The surface this binder covers on 50S ribosomal protein L29 is made of helices, with leucines, isoleucines and a few aromatic rings set among lysines, glutamates and an arginine. The binder is a 73-residue minibinder with two helices joined by a loop.

Target sequence: MHQQIKTFEEELKTIVDVCDGKIKEYKALLEEYQMIKGSALSLLNLNHNTKKRVVSLIDALKQIKYALYSLTEKERKYEDEN

Starting binder sequence: SPEEEGLSPKERFAFQRRKILESLLGNLEELEAQEEEMVAAGEKPGMKESAERHKAVLRKVRRDIKKVKKKLA

Here is the predicted structure of the unmutated complex.
Amino acid sequence: MHQQIKTFEEELKTIVDVCDGKIKEYKALLEEYQMIKGSALSLLNLNHNTKKRVVSLIDALKQIKYALYSLTEKERKYEDEN
Amino acid sequence: SPEEEGLSPKERFAFQRRKILESLLGNLEELEAQEEEMVAAGEKPGMKESAERHKAVLRKVRRDIKKVKKKLA
Repeated sequence: MHQQIKTFEEELKTIVDVCDGKIKEYKALLEEYQMIKGSALSLLNLNHNTKKRVVSLIDALKQIKYALYSLTEKERKYEDEN
Repeated sequence: SPEEEGLSPKERFAFQRRKILESLLGNLEELEAQEEEMVAAGEKPGMKESAERHKAVLRKVRRDIKKVKKKLA
């Protein structure tokens, strides 16, 4: 394994990988919450609110992923031109 | 943006990267809080398997939070 100085590109790739992992985990959690159909009213209310929040988090993580890709492309273009 | 005025291109990239990492950290911290709620809810009888799954997710999320905080430091 070559000892690599961590570059901006590798740092962004790492962040993108974290975001992709979180999106997959959030989707799995959403499916789990939908499969939890407990009869207790308090558990149902928690599950509903948690599902709404998880959907919002998935959307936020998708926007973060897009922002990271866009930033990486802009920086590469700048470096290619300079 | 007003916060980017007067920044060189390299400084602008670093600023934008920091803002993205801060957003990621905020979302991870929100997930941490939600998983803590699920662990607490799962301590009731009949919910032990769900609680253990959420504890495993919680441990991973906490590791990721620490990693992102280190990058922001």

All structures and binding outcomes here are computed, and none has been measured. Each round mutates the baseline, the best binder so far.

## Round 1: I20T and K60I

The starting binder has no reliable docked position, so we cannot assign partners to its I20, in helix 1, or K60, in helix 2. Against the baseline, I20T with K60I is predicted to bind worse. The variant does not dock convincingly either, leaving no contacts to explain why, and both mutations are dropped.

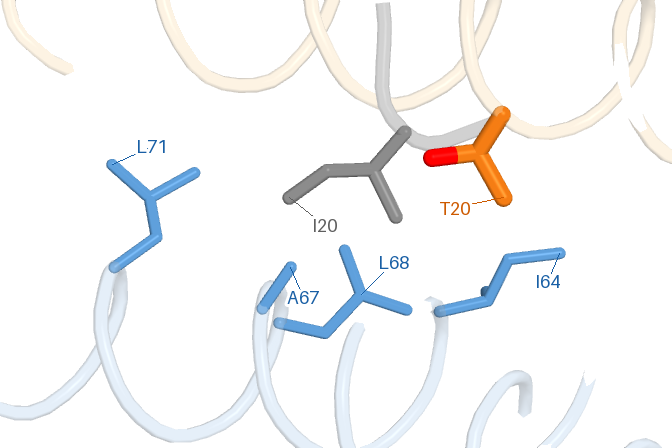
Binder mutation I20T, with the old side chain gray, the new one orange, and target I64, A67, L68 and L71 blue. In every panel, a dashed line is a polar contact in that particular model; some don't hold up in repeat predictions, and the text doesn't count them.

## Round 2: P9K and P45N

P9K and P45N replace prolines at opposite ends of helix 1, neither with known partners. The model suggests that together they leave binding about unchanged. K9 lies against target Y78 and N45 grazes target L43, contacts perhaps too peripheral to matter. Neither is kept.

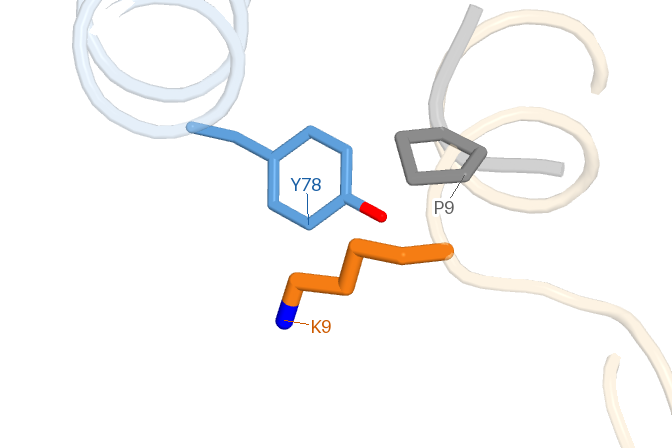
Binder mutation P9K beside target Y78.

## Round 3: R17L and D64Y

R17L and D64Y remove a charge from each helix, again without trustworthy starting contacts. In this variant, predicted recognition of the target is poorer. Its placement is too uncertain to offer a reason, and the starting design remains the baseline.

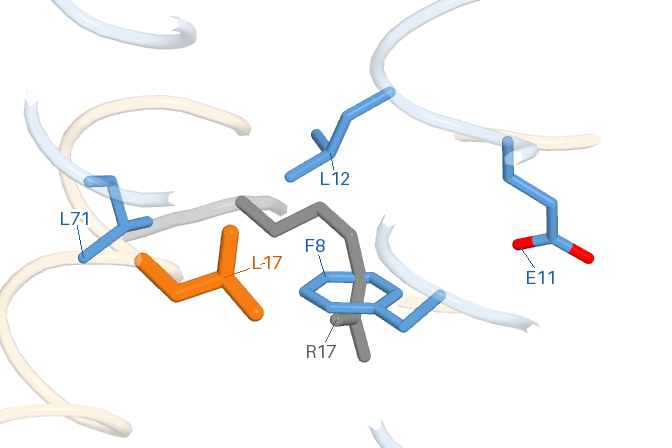
Binder mutation R17L with target F8, E11, L12 and L71.

## Round 4: Q34L

Q34L swaps a polar helix 1 side chain, its partners still undefined, for a hydrophobic one. In the model, this looks like a large improvement. L34 settles against target Y26 and R53, where the ring and the arginine's aliphatic stem probably suit leucine better than an amide. Q34L is carried forward.

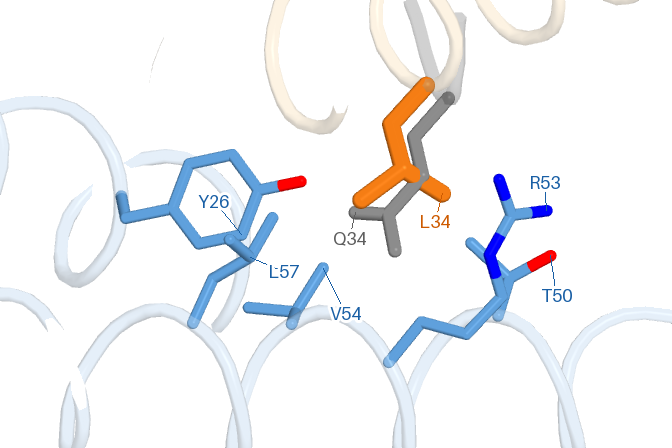
Binder mutation Q34L among target Y26, T50, R53, V54 and L57.

## Round 5: E37W

A turn further along, E37W replaces a glutamate that forms a salt bridge with target R53. Predicted affinity sinks below the baseline. The tryptophan only brushes that arginine, and binder L34 loses target Y26. A distant new hydrogen bond, from binder K10 to target Q4, apparently cannot compensate, so E37 stays.

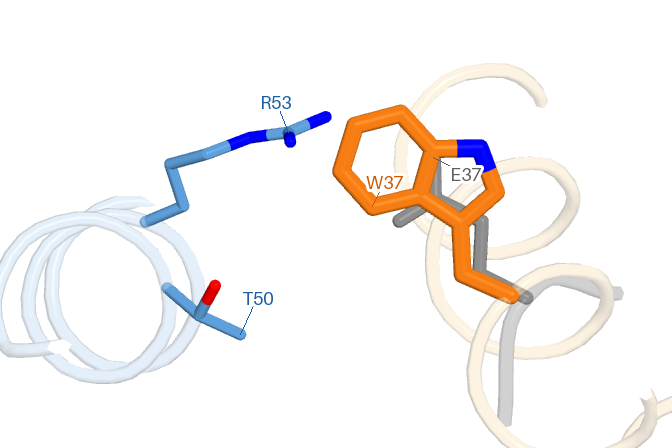
Binder mutation E37W near target T50 and R53.

## Round 6: L31M

L31M alters a helix 1 leucine that rests against target K22, Y26 and L57. The mutation greatly improves computed affinity. Methionine keeps those partners and reaches target L61, while binder E35 gains target Y26, binder M38 gains target T50, and binder F13 trades target K74 and Y78 for F8. The benefit may come from this broader resettling as much as from methionine's reach. L31M joins the baseline.

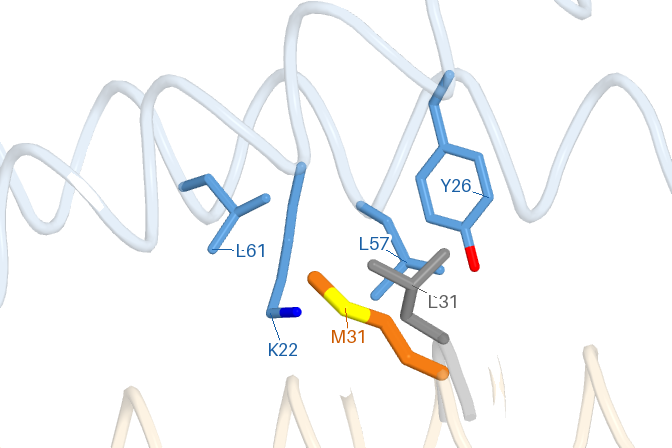
Binder mutation L31M among target K22, Y26, L57 and L61.

## Round 7: P45A and K60S

P45A changes a proline with no consistent target contact, and K60S removes a lysine paired with target E25. Against the baseline, the pair is predicted to bind better. S60 hydrogen-bonds to target K22, which binder V61 now also touches, while A45 finds no steady partner. Serine may relieve repulsion near that lysine, and alanine may suit the helix end, but their effects cannot be separated. Both are kept.

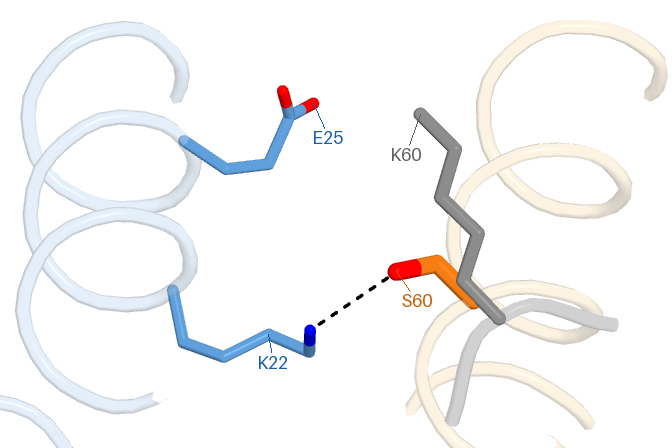
Binder mutation K60S with target K22 and E25.

## Round 8: P9A and V57N

P9A and V57N change residues lying against target Y78 and E25, respectively. The modeled complex suggests no real change in binding. Both contacts survive, N57 adds a hydrogen bond to target E25, and binder M31 regains target L61. The new bond may only repay the cost of stripping water from the amide. The baseline stands.

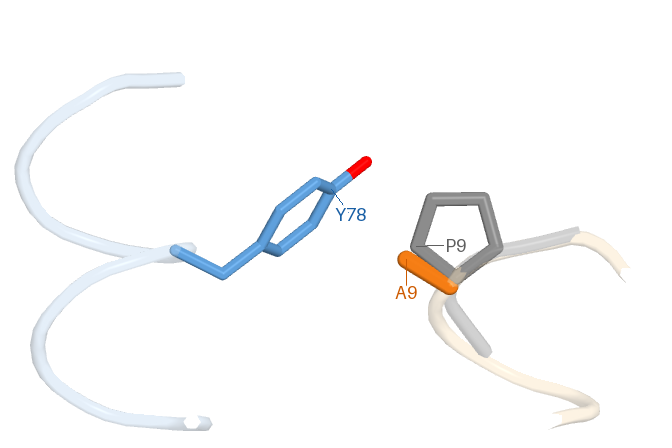
Binder mutation P9A beside target Y78.

## Round 9: M47L

In the loop, M47L replaces a methionine touching target L43. Predicted recognition is intact, though no better. Leucine contacts both L43 and L44 of the target, so either hydrophobic side chain seems adequate here. M47 stays.

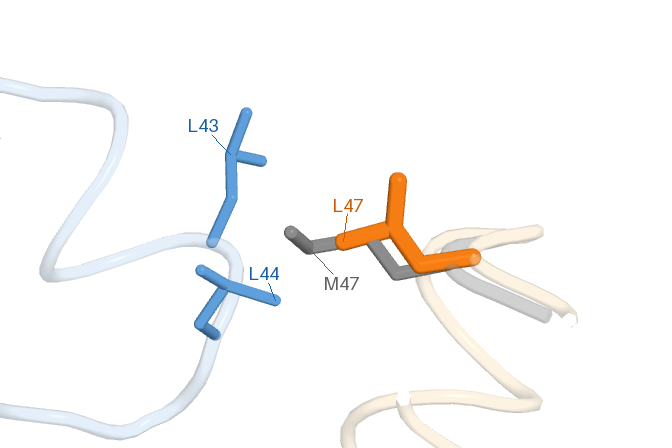
Binder mutation M47L against target L43 and L44.

## Round 10: E30Q

E30Q neutralizes a helix 1 glutamate that pairs with target R53 and leans on target L57. Honestly, the prediction looks like a wash. Q30 keeps the leucine contact but loses the salt bridge, perhaps offset by a new hydrogen bond from binder N27 to the backbone of target L57. The mutation is set aside.

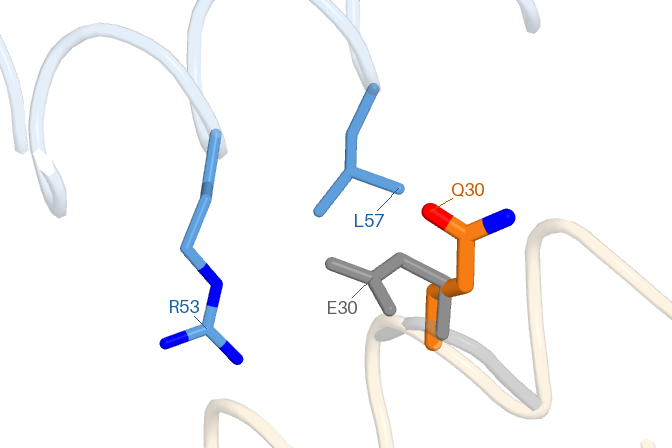
Binder mutation E30Q with target R53 and L57.

## Round 11: M31I and K71F

M31I replaces the methionine now touching target K22 and Y26. K71F, late in helix 2, removes a lysine that meets target I15 and pairs with target E11. Expected affinity stays about level with the baseline. I31 keeps the methionine's partners and adds target L57, while F71 lies across target E11, T14 and I15. Added packing may make up for the salt bridge, or one mutation may mask the other. Neither is adopted.

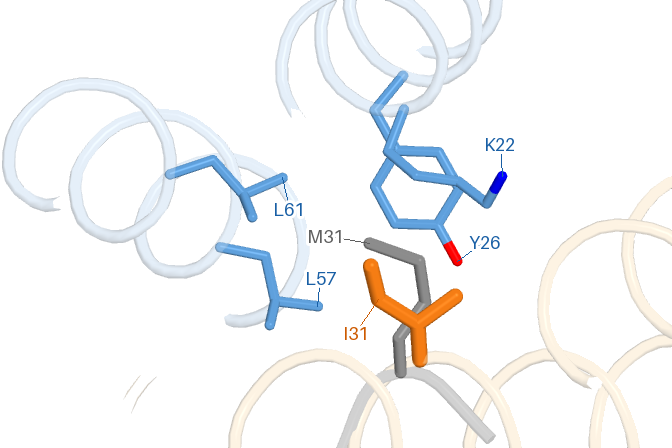
Binder mutation M31I among target K22, Y26, L57 and L61.

## Round 12: E30D and K71E

E30D shortens the glutamate paired with target R53, and K71E reverses the charge facing target E11. Together they leave computed affinity much as it is. Both salt bridges disappear: D30 only skims target L57, and E71 sits near the like-charged target E11 while still touching I15. Those bridges may be dispensable, or a new one from binder K10 to target E79 may compensate. The baseline is unchanged.

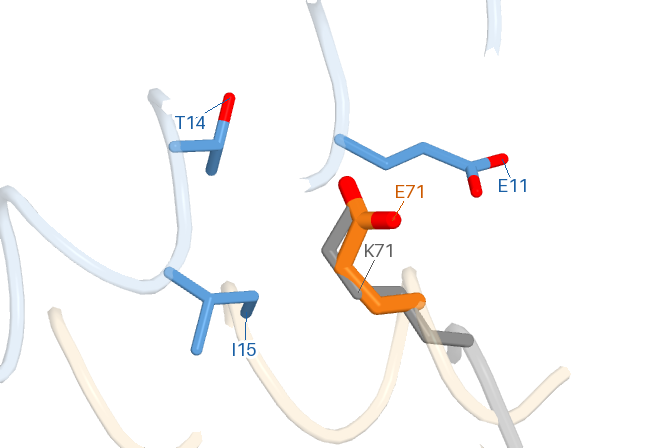
Binder mutation K71E with target E11, T14 and I15.

## Round 13: G42Y

G42Y puts a large ring near the end of helix 1, where glycine has no regular target partner. Against the baseline, it is predicted to bind far worse. Y42 hydrogen-bonds to target E32 and touches target L44, but binder H54 and V57 lose target L29 and E25, respectively. The ring may wedge helix 2 away from the target. Glycine stays.

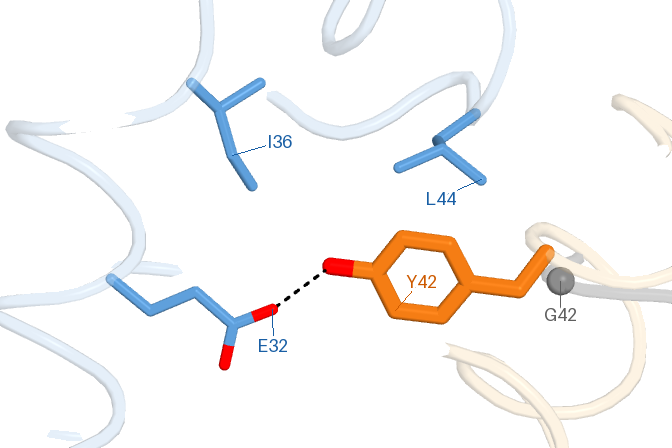
Binder mutation G42Y near target E32, I36 and L44.

## Round 14: F13R and S23A

In helix 1, F13R replaces a ring nestled among target F8, L71 and E75, and S23A changes a serine that just grazes target I64. The model suggests that the pair loosens binding. R13 keeps target L71 and forms a salt bridge with E75 but loses F8, while A23 rests against target I64. Lost aromatic packing is a plausible cause, though neither mutation is tested alone. Both are dropped.

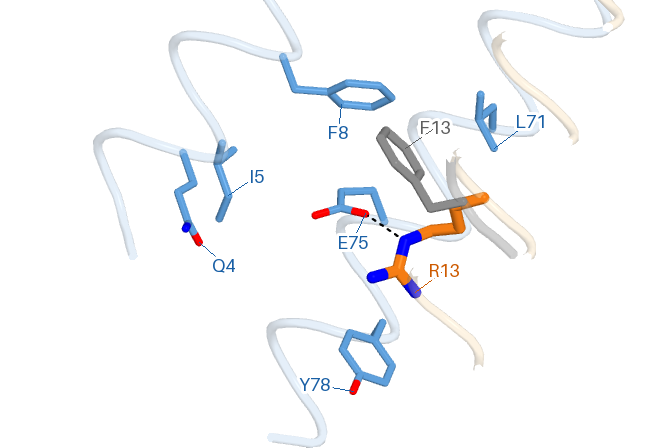
Binder mutation F13R with target F8, L71, E75 and their neighbors.

## Round 15: V61Y

V61Y enlarges a helix 2 valine that contacts target K22. Predicted recognition is poorer. The tyrosine adds target Y26, but binder L34 loses that ring, binder M31 loses target K22, and binder E30 loses its bridge to target R53. It probably crowds a patch that helix 1 already fills, and valine is retained.

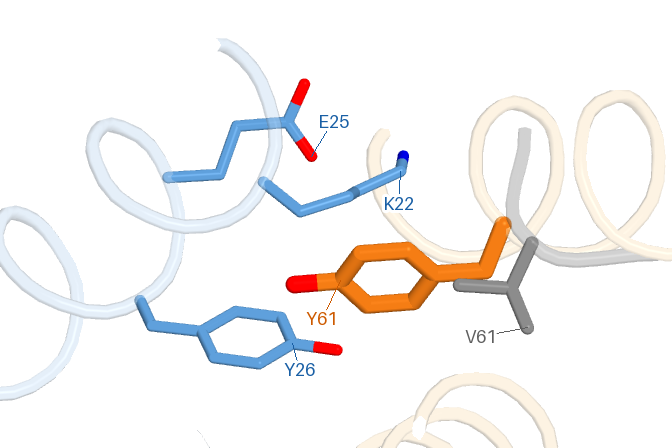
Binder mutation V61Y with target K22, E25 and Y26.

## Round 16: L24M and N27V

L24M and N27V change the middle of helix 1, where the leucine touches target I64 and the asparagine target L57. In the model, this looks like a draw. M24 adds target I15, V18 and C19, and V27 shifts to target A60 and L61. However, binder L34 loses target Y26 and binder K71 loses target I15, which may cancel the gains. Neither mutation is kept.

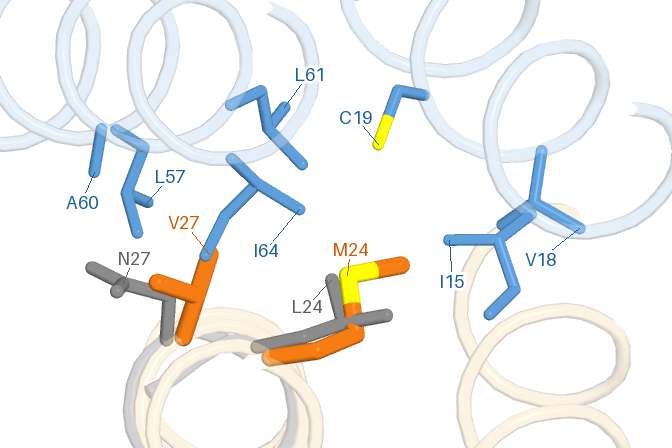
Binder mutations L24M and N27V among target I15, V18, C19, L57, A60, L61 and I64.

## What this target wants

The best design carries L31M, Q34L, P45A and K60S. It has a confidently modeled interface and is predicted to bind far better than the start.

Final binder sequence: SPEEEGLSPKERFAFQRRKILESLLGNLEEMEALEEEMVAAGEKAGMKESAERHKAVLRSVRRDIKKVKKKLA

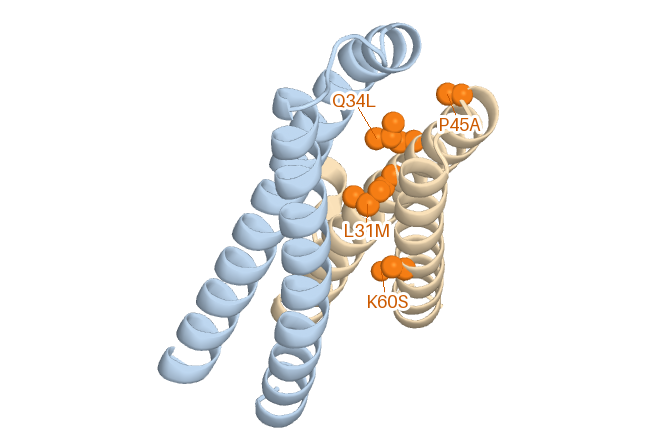
The final complex, with the target pale blue, the binder pale orange, and side chains that differ from the start as orange spheres.

The predictions favor medium-sized hydrophobic side chains around target Y26, with binder L34 and M31 giving the clearest gains. Isoleucine also serves at 31, at least alongside K71F. Binder I20, L21 and L24 extend this nonpolar face toward F13, where an aromatic ring appears the safer choice. On helix 2, the models favor compact residues beside target K22: valine at 61 and serine at 60, the latter tested only with A45.

Charge matters unevenly. Binder E37, paired with target R53, is preferred to tryptophan, whereas variants lacking the salt bridges at binder positions 30 and 71 hold level. Binder R17 and D64 end up paired with target E11 and K22, and replacing both is unfavorable in the starting design, as is combining I20T with K60I.

Above all, the predictions argue against bulky rings at binder positions 37, 42 and 61. Each one tried costs existing contacts, so a new contact is best judged by what happens to the packing around it.